The target was a conserved domain protein from Ruminococcus.

Target sequence: MKKRKFTLKTEFGAEKVKFAISEYLESFIPGGGLYLGLMSWDEDLGCWTSYCDVSTNLPETSFLHVPPENAIYIRDDKYWYPALKEILTDEKLAFPTNRKLSSGYCTYDEWILSDKLKEIAEEIE

Starting binder sequence: SKEEKIEELIQKFINFAIDQIILEFKLPPDAKDITPEQIEKVFSTGFFQKNKKGFLRQLKDLINQ

Backbone model:
């Protein structure tokens, strides 16, 4: 049985998470073809709830870059991204292209989602 | 000291909260005029709420030392 739950180290603790995925119709806009998010276990509700959005849509950069198939754009920040990057690489769930896009005062790294991630992630519509 | 540790923890959480708003809304690092709507959007996320719970737990532990 493939591993579907992961421990995400955070600034003030650690959380049990699993991936959520969805596909959009606008695949030619950076970040527009795929959604990737995290769900966390809520002990008070006894269910999985929305935790954070991993991918970001970057329509303002569409003039500069045509995204590869299965690409998402992840904000490079010091809080959750380093821990997520370890999970993605160690579990071979996604692969970085080393391309970066900028929007406002933030930088986003391009990642290609693997077939493995698409298989283990929970589909949402 | 105990009091210094408490102050450092509180400041760490304040900085974390401000940074989440800056990052979510792609604001400059010295952003001004953060709106109540921006605060509410970030504070309602599971990520923020779970980190708030972790912060409160750590704070409680320090106070009770």

All structures and binding effects described here were predicted from computer models, and none was measured.

## Candidate 1: Phe16→Tyr and Asn51→Asp

Following Phe16→Tyr and Asn51→Asp, predicted binding to the target was essentially unaltered. In the binder's first helix, Tyr16 lay against target Phe12 and Tyr79 as phenylalanine had, but no longer touched target Glu11. In the third helix, Asp51 stayed beside target Phe12 but lost asparagine's hydrogen bond to its backbone, which suggested that this bond was dispensable. The parent sequence was kept.

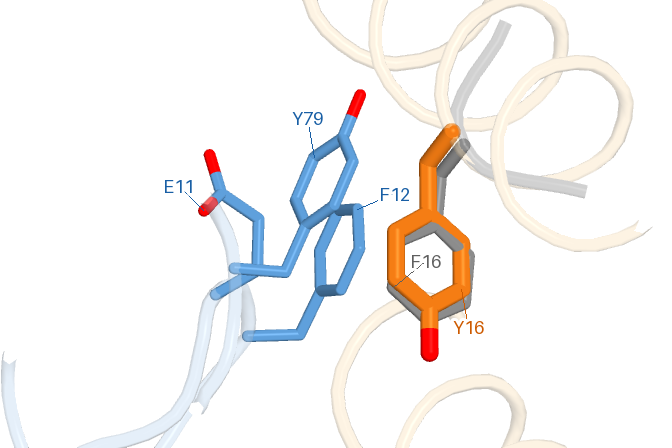
Phe16→Tyr near target Glu11, Phe12 and Tyr79, with the old side chain in gray, the new one in orange and target residues in blue. Here and below, any dashes link polar atoms that lie close in one sampled model; the text counts only contacts that most of the models share.

## Candidate 2: Phe16→Met and Glu24→Asp

Summary for Phe16→Met and Glu24→Asp: a predicted improvement. Flexible, nonpolar Met16 preserved the contact with target Phe12 and Tyr79, so a ring was not required there. Glu24 had only grazed target Arg75, whereas the shorter Asp24 formed a salt bridge with it. Binder Gln20 also gained hydrogen bonds to target Arg75 and Asp77. The mutations could not be credited separately, and both entered the parent sequence.

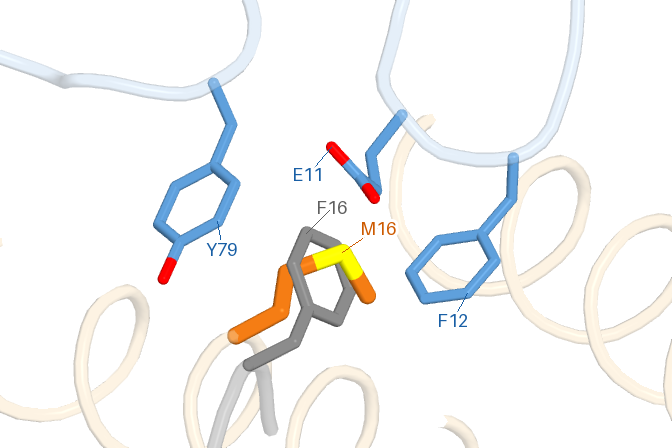
Phe16→Met with target Glu11, Phe12 and Tyr79.

## Candidate 3: Lys26→Glu and Phe55→His

With Lys26→Glu and Phe55→His, the modelled association with the target seemed to deteriorate sharply. Glu26 kept a hydrogen bond to target Ser103 and added one to Tyr108, but the charge reversal removed lysine's salt bridge with target Glu60. His55 still met target Phe12, though with a smaller, more polar ring, and binder Phe13 lost touch with that same residue. Either mutation could have been responsible, and neither was kept.

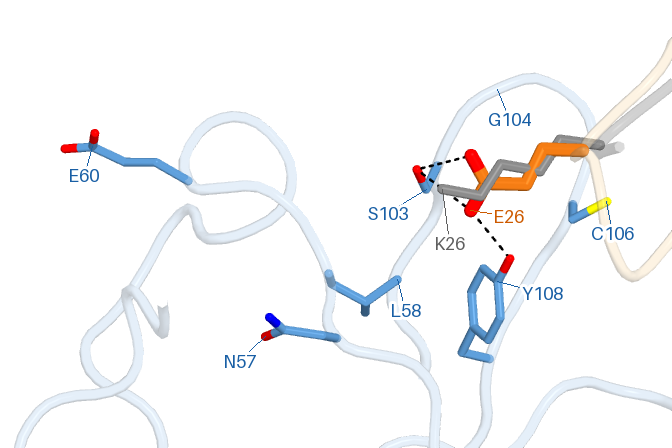
Lys26→Glu with target residues including Glu60, Ser103, Cys106 and Tyr108.

## Candidate 4: Phe47→Lys and Gly54→Met

Following Phe47→Lys and Gly54→Met, predicted binding was greatly reduced, and the binder could not be placed reliably. In the parent sequence, Phe47 of the third helix had nestled among target Tyr51, Tyr79 and Trp80, an aromatic setting probably ill suited to a charged lysine. Gly54 had just brushed target Phe12, so methionine may also have crowded that ring. The pair was discarded.

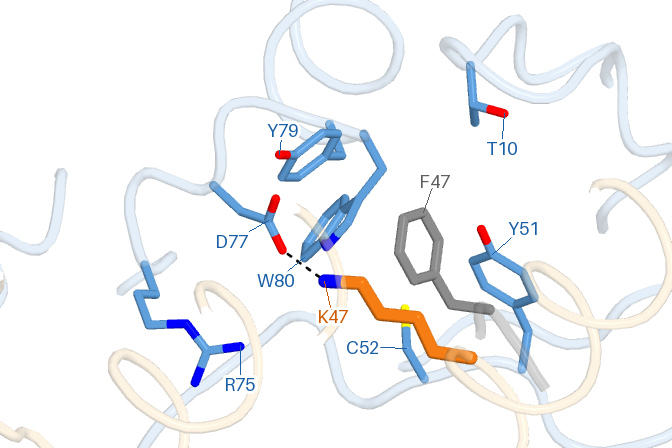
Phe47→Lys with target residues including Tyr51, Tyr79 and Trp80.

## Candidate 5: Pro29→Gly

Summary for Pro29→Gly: a neutral change in the prediction. Pro29, in the loop after the binder's first helix, had rested against target Tyr105. Glycine made no lasting contact, but binder Lys26 gained a backbone-to-backbone hydrogen bond with Tyr105. Either this compensated, or the proline contact had contributed little. The parent sequence retained Pro29.

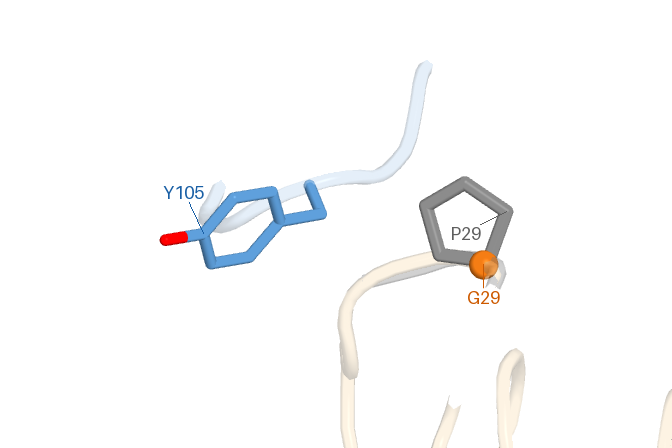
Pro29→Gly beside target Tyr105.

## Candidate 6: Leu27→Met and Lys60→Glu

With Leu27→Met and Lys60→Glu, the computed association seemed to improve. At the end of the first helix, Leu27 had skimmed target Tyr105, and Met27 lightly touched Cys106 as well. Binder Lys26 gained the backbone hydrogen bond with target Tyr105. Binder position 60 had no persistent target contact with either side chain. These small differences did not clearly explain the gain. Both mutations joined the parent sequence.

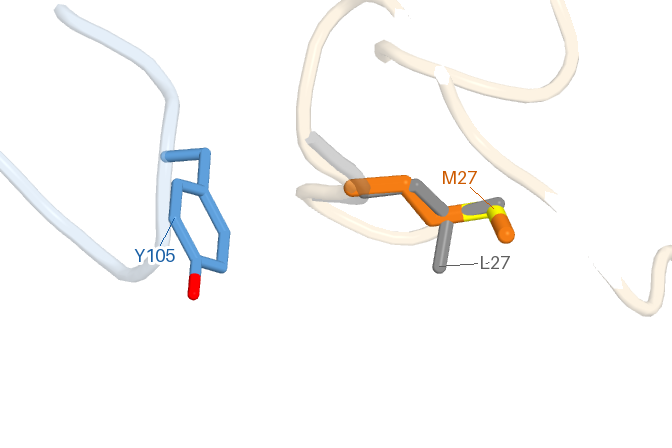
Leu27→Met beside target Tyr105.

## Candidate 7: Met27→Trp and Asn51→Lys

Following Met27→Trp and Asn51→Lys, predicted binding was severely reduced, and no dependable bound structure emerged. Tryptophan added a large, rigid ring where methionine had lightly met target Tyr105 and Cys106. Lysine replaced a compact asparagine that had hydrogen-bonded to target Thr10 and leaned on Phe12. Excess size at either site was a plausible cause, and the parent sequence stood.

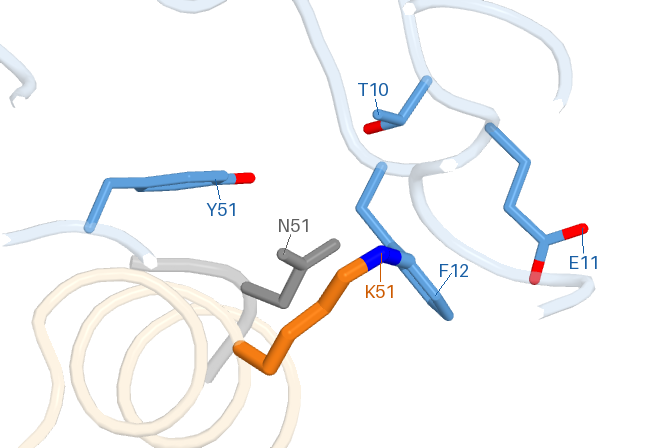
Asn51→Lys with target Thr10, Glu11, Phe12 and Tyr51.

## Candidate 8: Leu23→Glu and Met27→Leu

Summary for Leu23→Glu and Met27→Leu: a predicted setback. Leu23 of the first helix had lain across target Arg75 and Asp77. Glu23 formed a salt bridge with the arginine but brought negative charge close to the aspartate, so repulsion may have offset the attraction. Leu27 no longer reached target Cys106, and binder Lys26 lost its salt bridge to target Glu60. Neither mutation was carried forward.

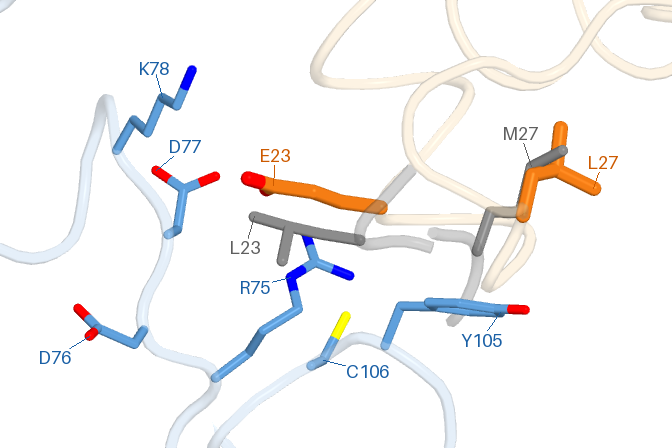
Leu23→Glu and Met27→Leu with target residues including Arg75, Asp77, Tyr105 and Cys106.

## Candidate 9: Met16→Phe and Met27→Arg

With Met16→Phe and Met27→Arg, the modelled association seemed to deteriorate. Phe16 regained its original contact with target Glu11. Arg27, however, placed a positive charge near target Arg75, and binder Gln20 and Leu23 both lost their contacts with that residue. Repulsion was a reasonable explanation, although the return to phenylalanine could also have contributed. The parent sequence kept both methionines.

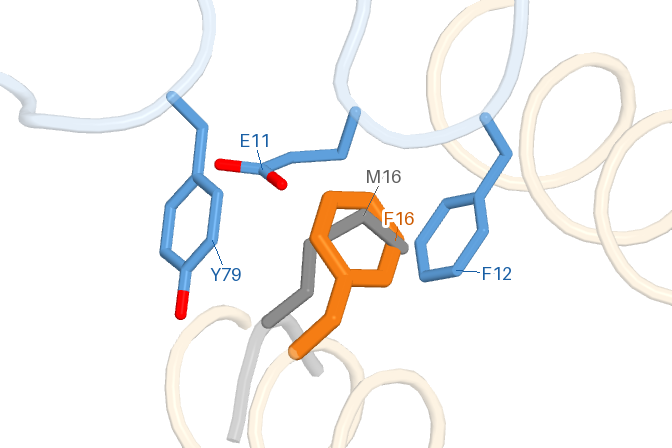
Met16→Phe with target Glu11, Phe12 and Tyr79.

## Candidate 10: Arg57→Lys

Following Arg57→Lys, predicted binding was about the same. Neither side chain at this third-helix position engaged the target consistently, and the positive charge was conserved, so there was little to disturb. The parent sequence retained Arg57.

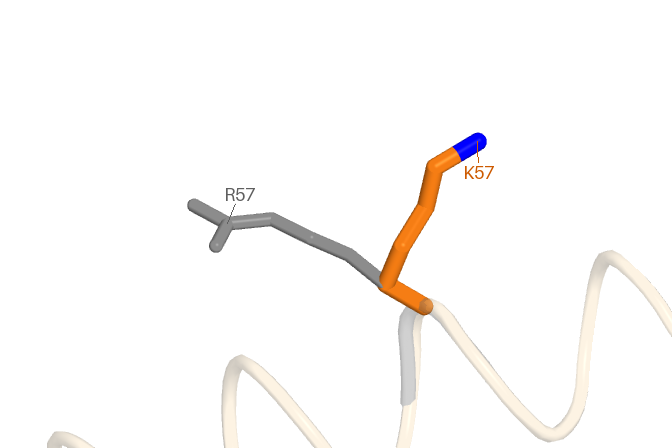
Arg57→Lys, with no target residue near enough to draw.

## Candidate 11: Lys12→Val and Phe47→Tyr

Summary for Lys12→Val and Phe47→Tyr: a setback in the prediction. In the binder's first helix, Val12 exchanged lysine's salt bridge with target Glu11 for nonpolar contact with Glu11 and Phe12. Tyr47 kept the backbone hydrogen bond to target Tyr51 and stayed against Tyr51 and Trp80, but lost Tyr79. The missing charge pair or a poorly accommodated hydroxyl could have been the cost. Both mutations were dropped.

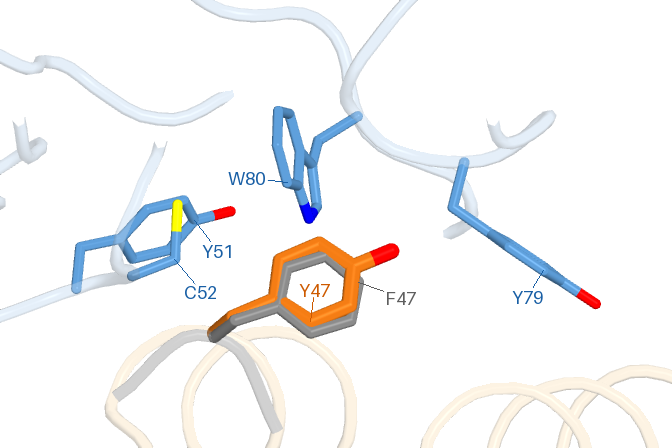
Phe47→Tyr with target Tyr51, Cys52, Tyr79 and Trp80.

## Candidate 12: Asp19→Ser and Met27→Tyr

With Asp19→Ser and Met27→Tyr, the computed association seemed to weaken. Asp19 of the first helix had formed a salt bridge with target Lys78 and a hydrogen bond with Tyr79. Short, uncharged serine still touched Tyr79 but made neither bond. Tyr27 settled against target Gly104, and binder Asp24 lost its salt bridge with target Arg75. The lost polar contacts probably mattered, and the parent sequence was unchanged.

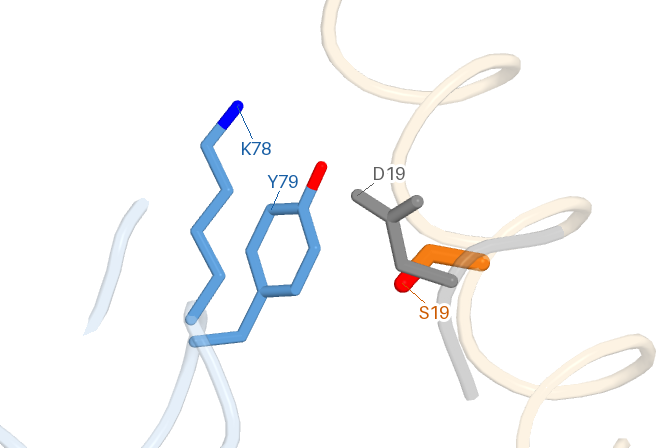
Asp19→Ser with target Lys78 and Tyr79.

## Candidate 13: Asn51→Arg and Lys53→Phe

Following Asn51→Arg and Lys53→Phe, predicted binding was strongly reduced. Arg51 gained a salt bridge with target Glu15 but gave up the hydrogen bond to Thr10. Phe53 found no partner to replace lysine's salt bridge with target Asp44. Binder Leu9 and Phe13 also came away from target Phe12. Since Lys51 had likewise accompanied a large loss while Asp51 had been tolerated, long basic side chains may have fitted poorly here. Neither mutation was kept.

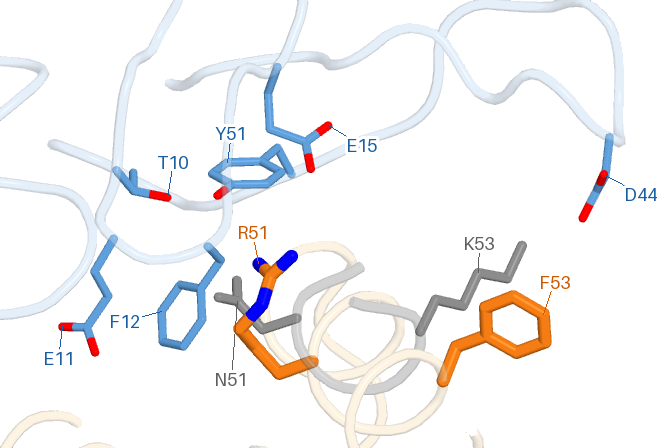
Asn51→Arg and Lys53→Phe with target residues including Thr10, Phe12, Glu15 and Asp44.

## Candidate 14: Phe47→Trp

Summary for Phe47→Trp: a predicted setback. Tryptophan preserved the contacts with target Tyr51, Tyr79 and Trp80, including the backbone hydrogen bond. Farther away, however, binder Gln20 lost its hydrogen bond to target Arg75, and binder Lys26 lost contacts with target Ser103 and Tyr105. The larger ring may have shifted the whole binder. This lone mutation showed that aromatic character was not sufficient, and Phe47 remained.

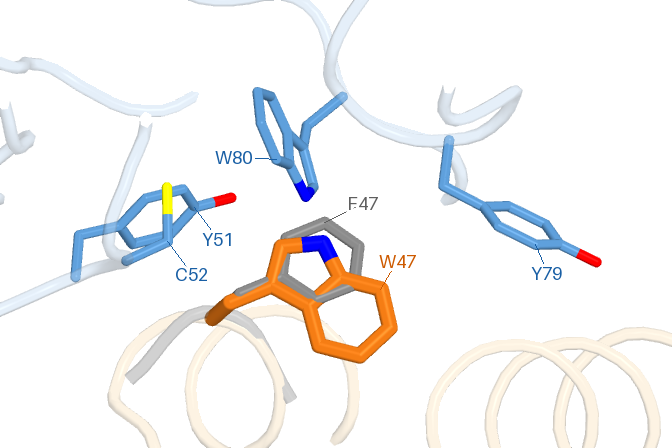
Phe47→Trp with target Tyr51, Cys52, Tyr79 and Trp80.

## Candidate 15: Phe13→Tyr and Ile22→Gly

With Phe13→Tyr and Ile22→Gly, the modelled association seemed to deteriorate. Tyr13 still lay against target Phe12, and Gly22, like isoleucine, only grazed target Cys106, so the contacts offered no explanation. Glycine tends to destabilize helices and may have loosened the binder's first helix. The parent sequence was retained.

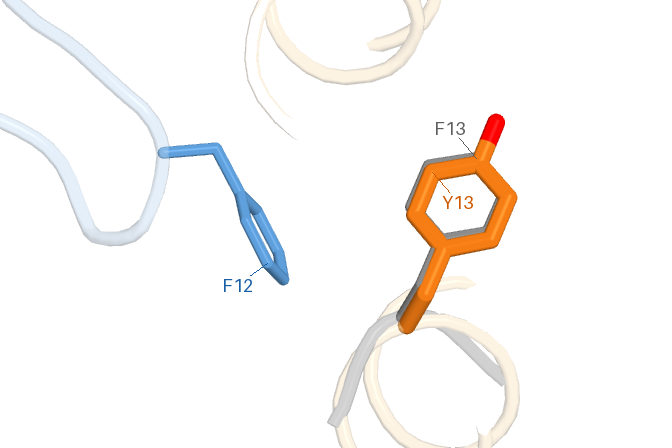
Phe13→Tyr beside target Phe12.

## Candidate 16: Asp19→Val and Gly46→Glu

Following Asp19→Val and Gly46→Glu, predicted binding was greatly reduced, and the binder's placement became uncertain. Valine could not supply aspartate's polar bonds to target Lys78 and Tyr79, a deficit it shared with serine. Gly46 of the third helix had sat at the edge of target Ser50 and Tyr51, where there may have been no room for glutamate. Both mutations were rejected.

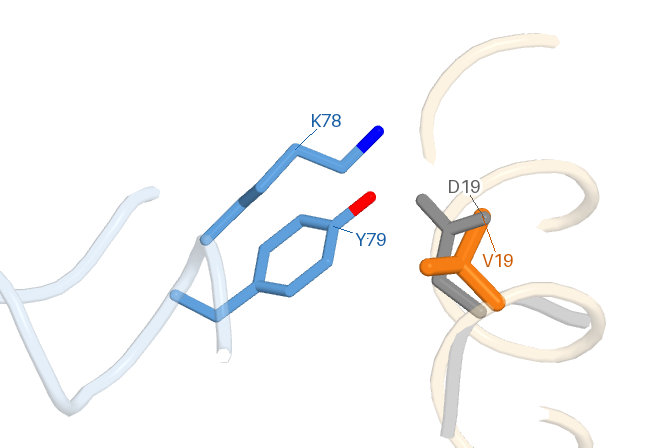
Asp19→Val, overlaid on the parent's bound structure, with target Lys78 and Tyr79.

## Candidate 17: Pro28→Asp

Summary for Pro28→Asp: a predicted improvement. Asp28, in the binder's loop, gave up proline's contact with target Tyr105 and made no stable one of its own. Instead, binder Lys26 came to rest on Tyr105, and Met27 settled against target Thr56 and Arg75. Removing the rigid proline may have let the helix end fit more closely. The gain came despite lost salt bridges from binder Asp24 to target Arg75 and from binder Lys26 to target Glu60. Asp28 entered the parent sequence.

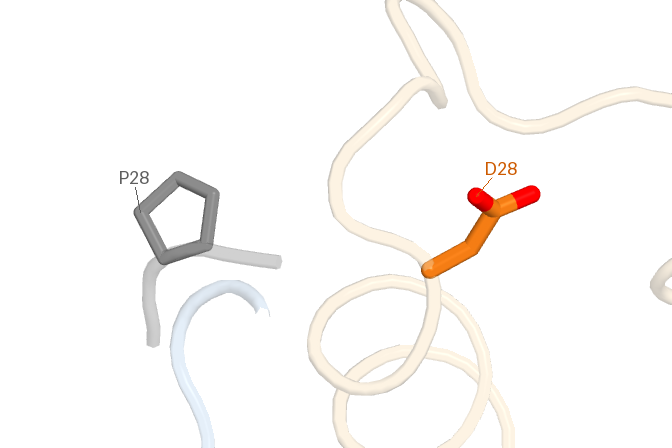
Pro28→Asp, with the earlier binder overlaid on the new structure and no target residue near enough to draw.

## Candidate 18: Phe55→Pro

With Phe55→Pro, the computed association seemed to deteriorate drastically, leaving no trustworthy bound arrangement. Proline removed the ring that had lain against target Phe12, and its lack of a backbone amide hydrogen probably disrupted the third helix too. The earlier loss in the candidate carrying His55 was also consistent with a preference for phenylalanine. The mutation was discarded.

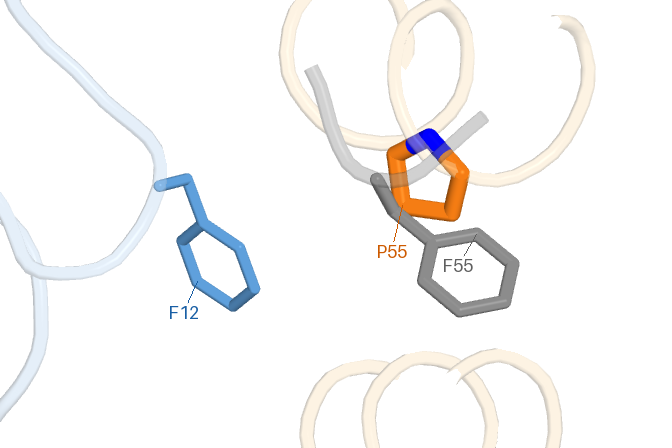
Phe55→Pro beside target Phe12.

## The final design and the target's preferences

Candidate 17 was the best design overall, carrying Phe16→Met, Glu24→Asp, Leu27→Met, Pro28→Asp and Lys60→Glu. It was predicted to bind far better than the starting binder, with a confidently modelled interface.

Final binder sequence: SKEEKIEELIQKFINMAIDQIILDFKMDPDAKDITPEQIEKVFSTGFFQKNKKGFLRQLEDLINQ

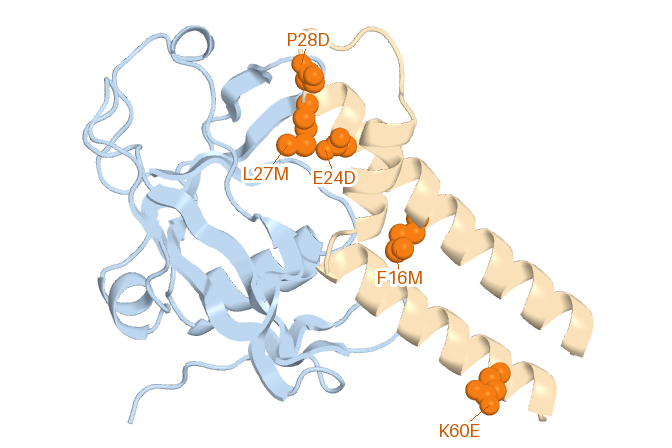
The whole final complex, with the target in pale blue, the binder in pale orange and the mutated side chains as orange spheres.

The predictions favored a largely nonpolar enclosure for target Phe12, built from binder Leu9, Phe13, Met16 and Phe55, with compact Asn51 alongside. Among target Tyr51, Tyr79 and Trp80, they favored phenylalanine at binder position 47, next to Gly46. Around target Arg75, uncharged Leu23 and flexible Met27 fared best, followed by aspartate in place of proline at binder position 28.

The favored designs also kept Asp19 against target Lys78 and Tyr79, Gln20 against target Asp77, Lys50 against target Glu15 and Lys53 against target Asp44, along with binder Lys12 and Lys26.

Isolated mutations argued against tryptophan at binder position 47 and proline at 55. Paired mutations argued more tentatively against acids at 23, 26 or 46, large rings or arginine at 27, long basic residues at 51, glycine at 22 and loss of the acid at 19. Overall, the predictions favored well-fitted side chains over added bulk, and a new salt bridge did not by itself make a better design.